The binder, an antibody Fv, covered a surface of a DUF1150 family protein where a largely hydrophobic strand lay between two helical regions bearing polar side chains.

Target: MHTPFDFKDDGDRIVYVKTVDVADLPDEVRQQAGGRDHLYAVHNAAGEQLALVADRRMAFVLARQNDLSPVAVH

Starting antibody: VH: QVQLVQSGAEVKKPGASVKVSCKASGYNFTESGIHWVRQAPGQGLEWMGYIYFYNGVTKYAQNFQDRVTMTRDTSISTAYMELSRLRSDDTAVYYCARDPGDVIGVHILDYWGQGTTVTVSS VL: DIVMSQSPSSLSASVGDRVTITCKSSQSLRLPSQLGDFLAWYQQKPGKSPKLLIYWAKIRFSGVPDRFSGSGSGTDFTLTISSLQPEDFATYYCQQMRPPITFGQGTKLEIK

Co-folded model of the target and the binder:
């Protein structure tokens, strides 16, 4: 369950920005990648993917616009 | 610096076809798509479909599915929209617009061409 | 298809006024477990092509003056112009950002 304005635990607001190789993605998703080699996945601590974006900066912007704290991971 | 430049106005008879071009410049076109949107006189915006430059994959609005063809020529950074079996209610301004592809499965139209007026009359 | 309903269809206002335009979608533009609301706003002046103002419901596009702001979530969205300028008299469209893409029917903002 998603609760967009729960501020009881700041640890629940951390999201991870991870590089994803386009070659590893399903065909339907890969067709939308526009010739890119990699994308950036935003996921929460539970491992749920919240977005897939072309630009690391956009991943951080989207996370912050949703009151989340983005951290880059490998 | 992003520019989309469209071909000139067209006058057509019912039953004919029209092919509108859209030349892209000022950015890396392989990472983006081109959408086609039309606007009949005094009316709102109507989405027709898109094409990705990189692989030529298309998606068409259902009401244009059997009359529209979108193609591109990557060597000259140009997208095309062809509409067949024209009727008088196809009279409109046809726009191309860039989709930068920033988020997978989500589309914004950040830069638009100048529009191409197509008039269908007997 | 997701139907986008704008209101009002037209309004008259004076330079310096605060103006709000609403856009309502037939389905939520925010899916569970996904970031952002999939809503954009465009400005179109007579005889010109549309220009992107706002995307992701709230993010101003490059070069857009800060008097333009977007708000709302889910199914209900608002474009606000905080102090209307002479160049802001135009037609405004909302757009939901997933295919098949649909636009609101437009809101014409006229000089009073």
């Amino acid at each position: 369950m998603h609760t967009p304005f729960d501020f009881k635990d700041d640890g629940d607001r951390i999201v991870y920005v991870k590089t994803v190789d386009v070659a590893d993605l399903p065909d339907e998703v890969r067709q939308q990648a526009g010739g890119r080699d990699h994308l950036y996945a935003v996921h929460n601590a539970a491992g749920e993917q919240l977005a897939l974006v072309a630009d690391r900066r956009m991943a951080f912007v989207l996370a912050r616009q949703n009151d989340l704290s983005p951290v880059a991971v490998h | 610096q992003v520019q989309l430049v469209q071909s000139g106005a067209e006058v057509k008879k019912p039953g004919a076809s029209v092919k509108v071009s859209c030349k892209a410049s000022g950015y890396n076109f392989t990472e983006s798509g081109i959408h086609w949107v039309r606007q009949a006189p005094g009316q709102g915006l109507e989405w027709m479909g898109y094409i990705y430059f990189y692989n030529g994959v298309t998606k068409y609005a259902q009401n244009f599915q059997d009359r529209v063809t979108m193609t591109r020529d990557t060597s000259i950074s140009t997208a095309y929209m062809e509409l067949s079996r024209l009727r008088s209610d196809d009279t409109a301004v046809y726009y191309c617009a860039r989709d930068p592809g920033d988020v997978i499965g989500v589309h914004i139209l950040d830069y638009w061409g100048q529009g191409t007026t197509v008039t269908v009359s007997s | 298809d997701i139907v986008m309903s704008q209101s009002p269809s037209s309004l008259s206002a004076s330079v310096g006024d605060r103006v709000t335009i609403t856009c309502k979608s037939s389905q939520s533009l925010r899916l569970p477990s996904q970031l952002g609301d999939f809503l954009a706003w465009y400005q179109q002046k007579p005889g010109k092509s549309p220009k992107l103002l706002i995307y992701w419901a709230k993010i101003r596009f490059s070069g857009v003056p800060d008097r333009f702001s977007g708000s709302g979530s889910g199914t209900d969205f608002t474009l606000t112009i905080s102090s209307l300028q002479p160049e802001d008299f135009a037609t405004y469209y909302c757009q939901q950002m997933r295919p098949p893409i649909t636009f609101g029917q437009g809101t014409k903002l006229e000089i009073k």

Numbering ran sequentially along each chain, without an antibody numbering scheme. All structures and outcomes were computed, and none was measured in the laboratory.

Heavy CDR3 paired with the target backbone at L52 and A54, heavy CDR2 lay over target Q31 to G35, and the light chain covered target L50 and the helix bearing L62, Q65 and N66. Each variant was made from the parent sequence, the best design up to that point, and its substitutions were kept only if it ranked higher.

## Variant 1: heavy 30

The first substitution was T to L at heavy position 30, where threonine grazed target G34 and G35. Predicted affinity was essentially unchanged. Leucine stayed just as peripheral, probably burying little of its added surface.

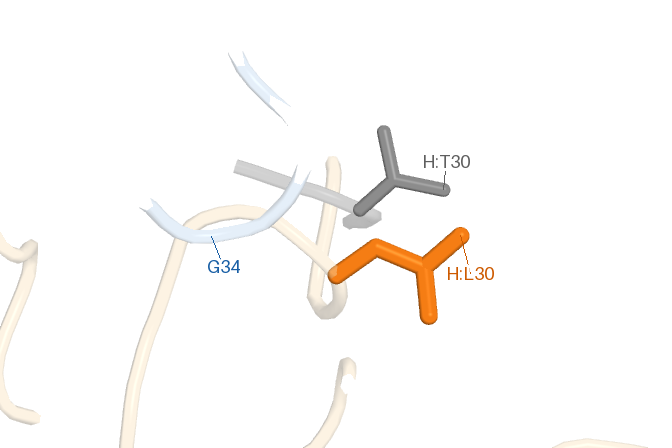
T to L at heavy position 30 near target G34, with the old side chain gray, the new one orange and the target blue. Dashes in these pictures mark polar contacts in a single prediction; only those that persist from model to model count as bonds in the text.

## Variant 2: heavy 31 and 101, light 33

This variant combined E to D at heavy position 31, G to Q at heavy position 101 and S to L at light position 33. The glutamate had rested on target R36 and hydrogen-bonded to it through its backbone, while the other two made only glancing contacts. The ranking held level. Aspartate preserved the R36 contacts, glutamine bonded to the target Q32 backbone and leucine met target E48. Light L35 lost its backbone bond to target L50, possibly offsetting those gains.

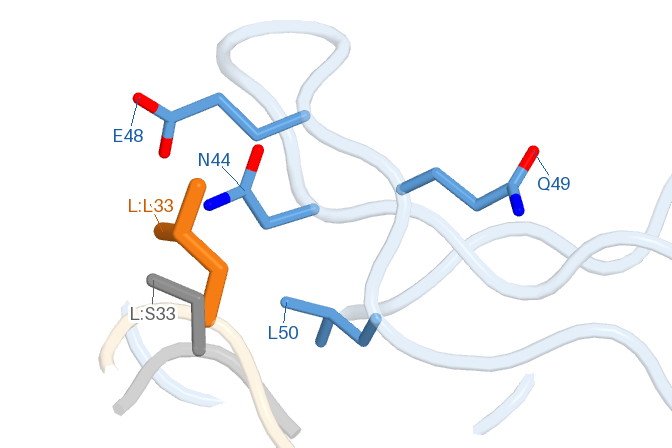
S to L at light position 33, with target N44, E48, Q49 and L50.

## Variant 3: heavy 31 and 104, light 33

E to Q at heavy position 31 came with I to G at heavy position 104 and S to V at light position 33. The isoleucine had nestled among target Q32, L39 and L52, pairing with the L52 backbone. Predicted affinity fell sharply, and no reliable binding mode emerged. Removing that hydrophobic side chain was a plausible cause, though it was not isolated.

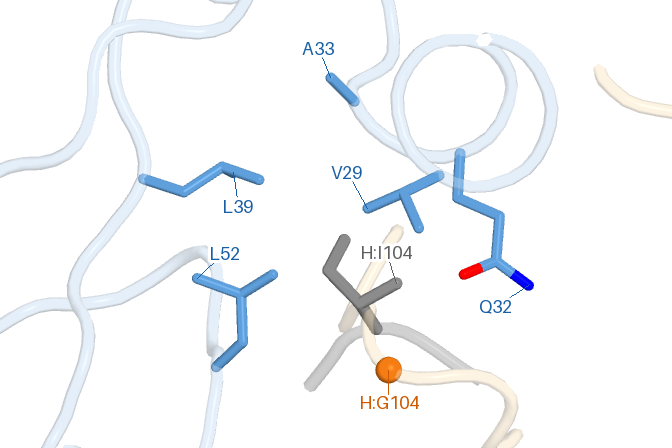
I to G at heavy position 104, with target Q32, L39 and L52.

## Variant 4: heavy 104

I to W at heavy position 104 changed only the residue seated against target Q32, L39 and L52. The variant ranked far lower. The complex could not be modelled with confidence, but the indole was probably too large for the pocket.

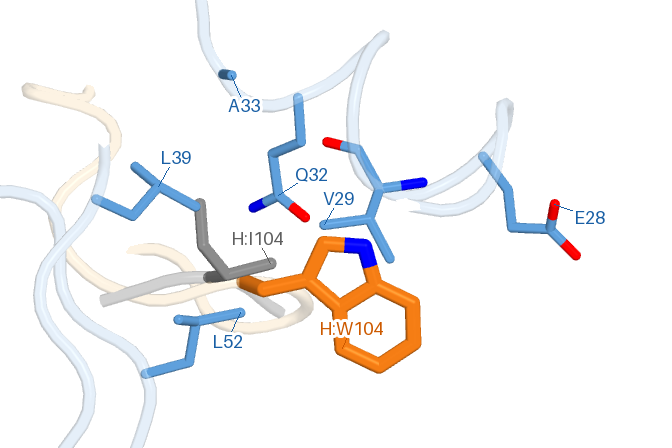
I to W at heavy position 104, with target Q32, L39 and L52.

## Variant 5: heavy 30 and 57, light 34

The substitutions were T to H at heavy position 30, V to N at heavy position 57 and Q to W at light position 34. Valine had leaned on target Q31, while threonine skimmed target G34 and G35, and glutamine target L50. Together they were expected to reduce affinity. The binder's placement was uncertain, and no single substitution could be blamed.

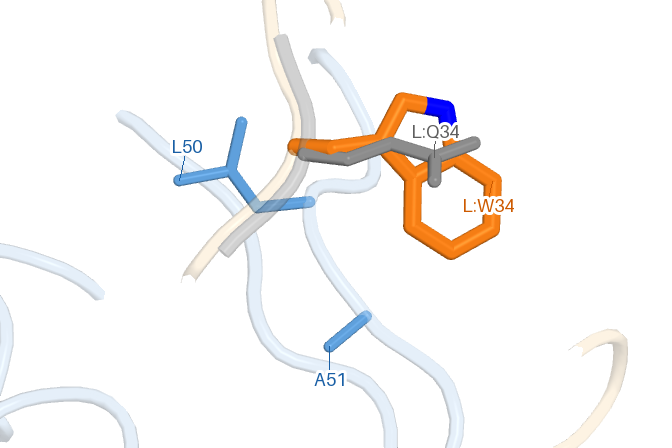
Q to W at light position 34, with target L50 and A51.

## Variant 6: heavy 55

N to S at heavy position 55 shortened a residue hydrogen-bonded to the target Q31 backbone. Predicted affinity rose, and this became the parent sequence. Serine kept the bond and also settled against Q31, while heavy Y52 gained a hydrogen bond to target Q32. The smaller side chain may have let the loop sit closer.

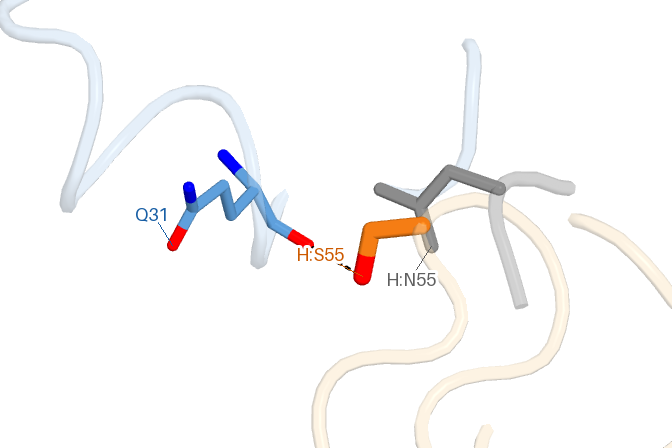
N to S at heavy position 55, with target Q31.

## Variant 7: heavy 52 and 104, light 35

Y to W at heavy position 52, I to Y at heavy position 104 and L to F at light position 35 were tried together. Heavy Y52 had bonded to target Q32, heavy I104 filled its pocket, and light L35 touched target L50, A51, L62 and N66. The combination ranked far lower, without a dependable structure. Enlarging these side chains may have crowded the interface, though their effects were not separated.

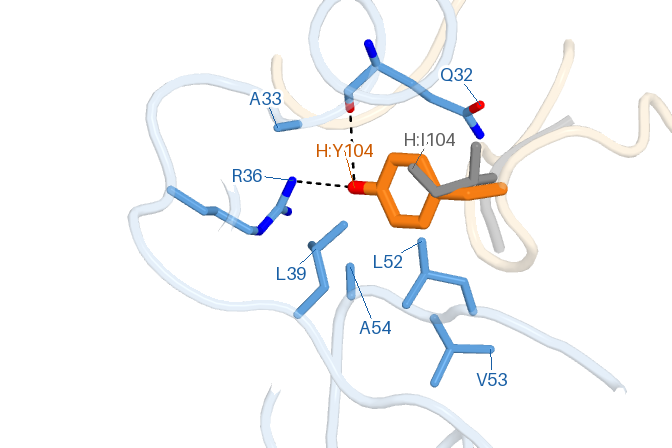
I to Y at heavy position 104, with target Q32, L39 and L52.

## Variant 8: heavy 104

I to F at heavy position 104 put a ring where isoleucine had met target Q32, L39 and L52. A large fall in predicted affinity followed. Phenylalanine kept those contacts and added target V29 and A33, but heavy Y52 lost its bond to Q32. Shape apparently mattered more than extra hydrophobic contact.

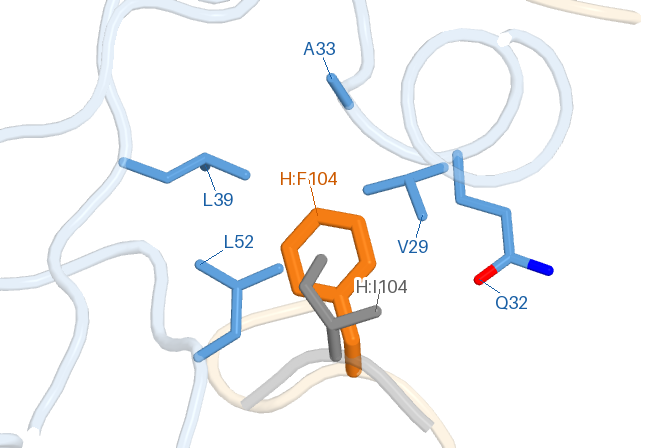
I to F at heavy position 104, with target V29, Q32, A33, L39 and L52.

## Variant 9: light 30

R to E at light position 30 reversed the charge of a residue hydrogen-bonded to target N66. The variant ranked about the same. Glutamate found no lasting partner and light G36 also lost its bond to N66, but a new bond from light S33 to target N44 may have helped compensate.

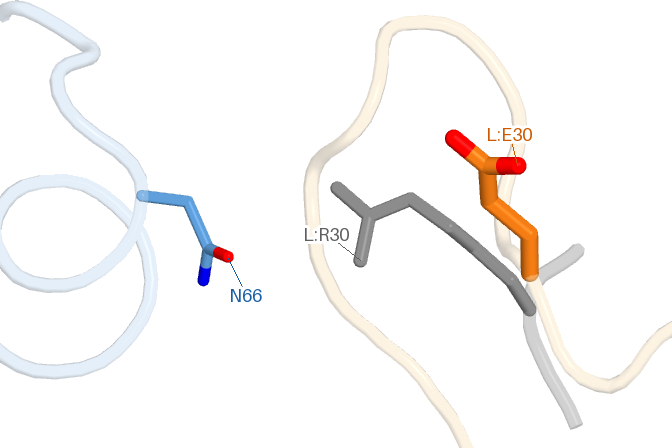
R to E at light position 30, with target N66.

## Variant 10: heavy 100

P to Y at heavy position 100 replaced a proline whose backbone bonded to target R36. This was expected to reduce affinity greatly. Tyrosine lost that bond and only brushed target M58, while heavy D102 came close to target D55. The bulky ring may have shifted the loop and brought the two negative charges together.

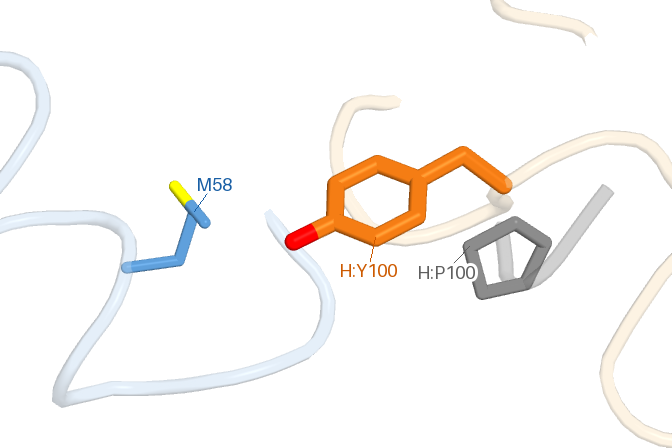
P to Y at heavy position 100, with target M58.

## Variant 11: light 33

S to N at light position 33 altered a residue that by now lay against target L50. The variant ranked higher and became the parent sequence. Asparagine made only faint contact with target E48 and L50, which did not explain the gain.

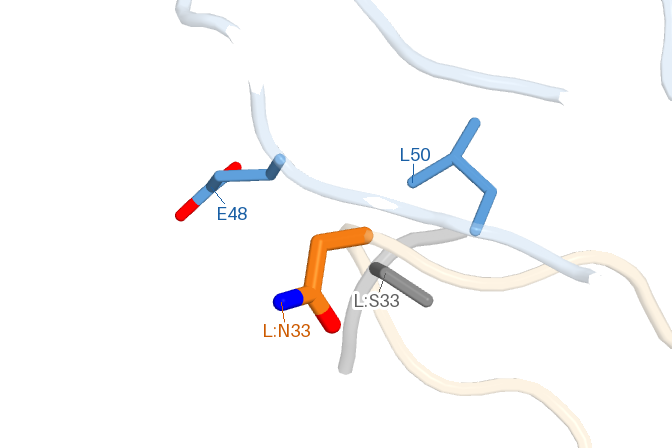
S to N at light position 33, with target E48 and L50.

## Variant 12: heavy 104

I to E at heavy position 104 introduced a charge where isoleucine had touched target Q32, L39 and L52. Predicted affinity fell steeply. Glutamate held on to L52 and reached target V29 but left Q32 and L39, and heavy S55 parted from target Q31. Burying a carboxylate among hydrophobic residues was probably costly.

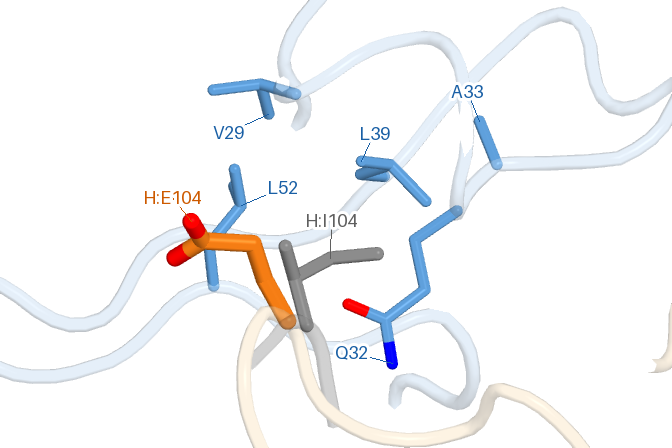
I to E at heavy position 104, with target V29, Q32, L39 and L52.

## Variant 13: light 101

I to V at light position 101 trimmed a CDR3 residue with no persistent target contact. The ranking hardly moved. Valine also stayed off the target, so the missing carbon probably mattered little.

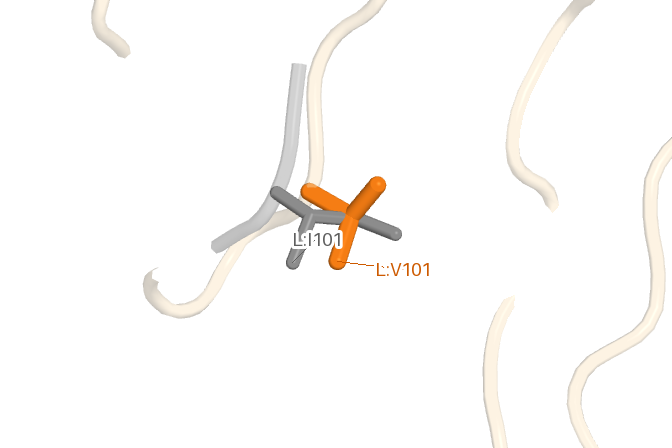
I to V at light position 101, with no target residue close enough to show.

## Variant 14: heavy 30, 53 and 100

The heavy chain received T to L at position 30, F to P at position 53 and P to T at position 100. Previously, threonine had grazed target G34 and G35, phenylalanine had no stable partner, and proline had bonded to target R36. The set was expected to enhance affinity, and all three entered the parent sequence. The R36 bond disappeared and none of the new residues engaged the target firmly, but heavy D102 now rested on target M58. A change in loop shape was plausible, although credit could not be assigned; heavy L30 alone had earlier been neutral.

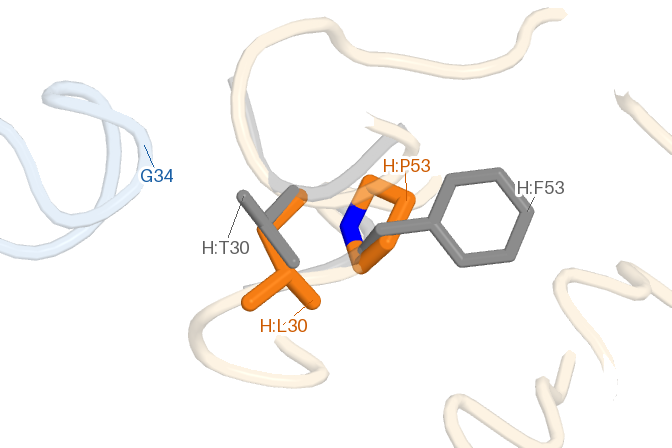
T to L at heavy position 30 and F to P at heavy position 53, with target G34.

## Variant 15: light 56

W to V at light position 56 shrank a side chain lying on target L62. Predicted affinity fell. Valine still reached L62, but presumably covered the helix less fully than the broad indole.

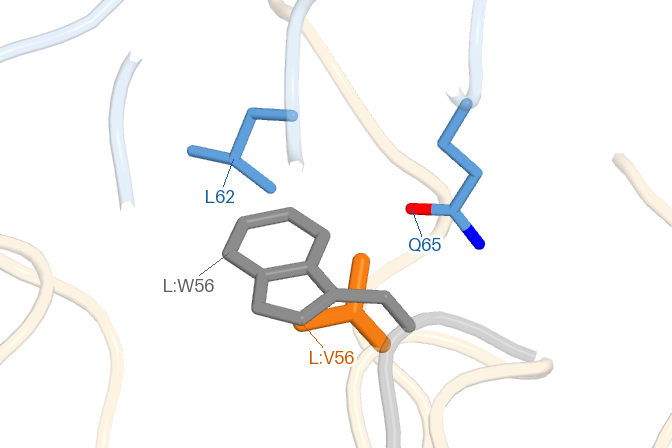
W to V at light position 56, with target L62 and Q65.

## Variant 16: heavy 104

I to N at heavy position 104 placed an amide in isoleucine's site among target Q32, L39 and L52. It ranked far lower than the parent sequence. Asparagine made only marginal contacts, and the loop lost its backbone bonds to target L52 and A54. A polar residue seemed unable to anchor it there.

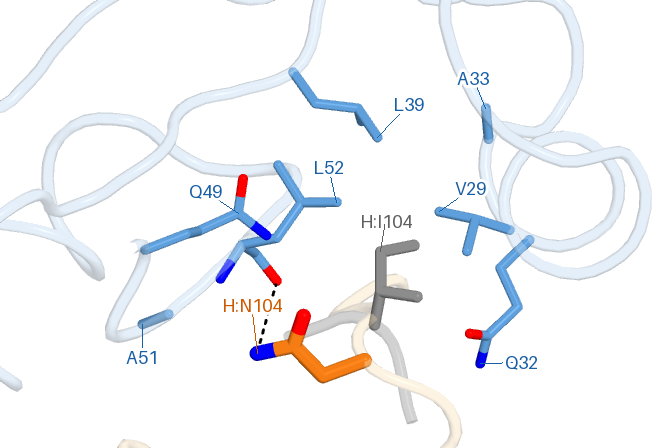
I to N at heavy position 104, with target Q32, L39, A51 and L52.

## Variant 17: heavy 105

G to N at heavy position 105 added a side chain where the backbone bonded to target Q32. Predicted affinity stayed about level. Asparagine kept that bond and also bonded to Q32 through its amide, a gain perhaps cancelled by the cost of shedding water.

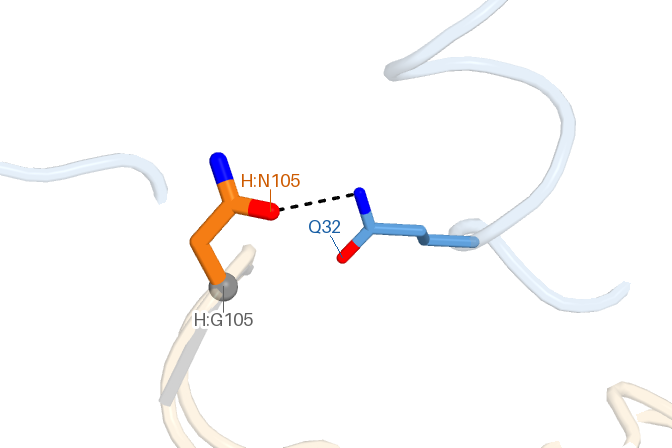
G to N at heavy position 105, with target Q32.

## Variant 18: heavy 108

I to T at heavy position 108 changed a CDR3 residue with no regular contact with the target. The variant ranked higher and was kept. Threonine likewise stood apart, while the light W56 backbone gained a bond to target Q65, suggesting an indirect effect.

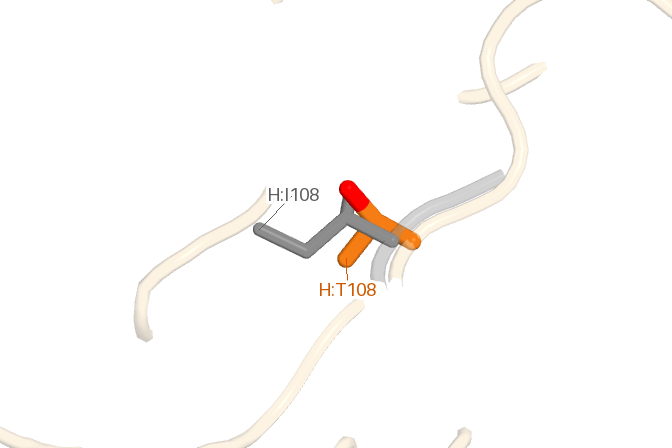
I to T at heavy position 108, with no target residue close enough to show.

## What the predictions favored

Variant 18 was the best overall and ranked far higher than the start, with a confidently predicted interface. It carried heavy L30, P53, S55, T100 and T108, plus light N33, which in this model hydrogen-bonded to target E48.

Final antibody: VH: QVQLVQSGAEVKKPGASVKVSCKASGYNFLESGIHWVRQAPGQGLEWMGYIYPYSGVTKYAQNFQDRVTMTRDTSISTAYMELSRLRSDDTAVYYCARDTGDVIGVHTLDYWGQGTTVTVSS VL: DIVMSQSPSSLSASVGDRVTITCKSSQSLRLPNQLGDFLAWYQQKPGKSPKLLIYWAKIRFSGVPDRFSGSGSGTDFTLTISSLQPEDFATYYCQQMRPPITFGQGTKLEIK

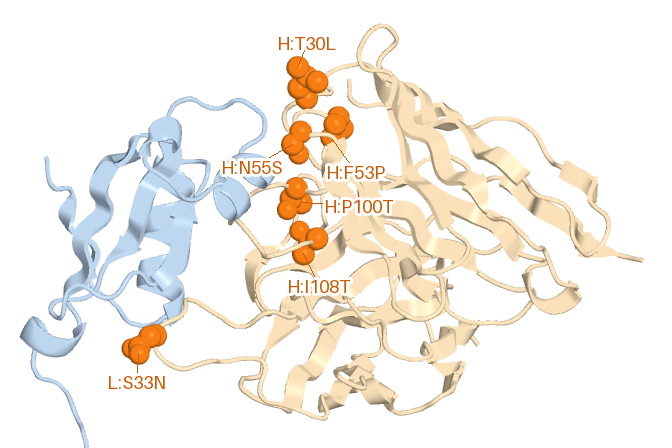
The final complex, with the target pale blue, the binder pale orange and the substituted side chains as orange spheres.

The predictions favored, above all, isoleucine at heavy 104 against target Q32, L39 and L52, with the loop backbone paired to target L52 and A54. Aromatic, acidic and amide replacements all ranked far lower, as did a combination containing glycine. Around this anchor, the models preferred a small hydrogen-bonding residue at heavy 55 beside target Q31, asparagine at light 33 near target E48, and a broad aromatic at light 56 over target L62. Heavy Y52 on target Q32 and light L35 between target L50 and L62 also carried the interface, though neither was varied alone.

Away from direct contact, threonine was favored at heavy 108 and accepted in combination at heavy 100, where tyrosine was one to avoid. Added bulk or extra hydrogen bonds did not by themselves raise predicted affinity; the gains came with the hydrophobic core intact and the surrounding loops adjusted.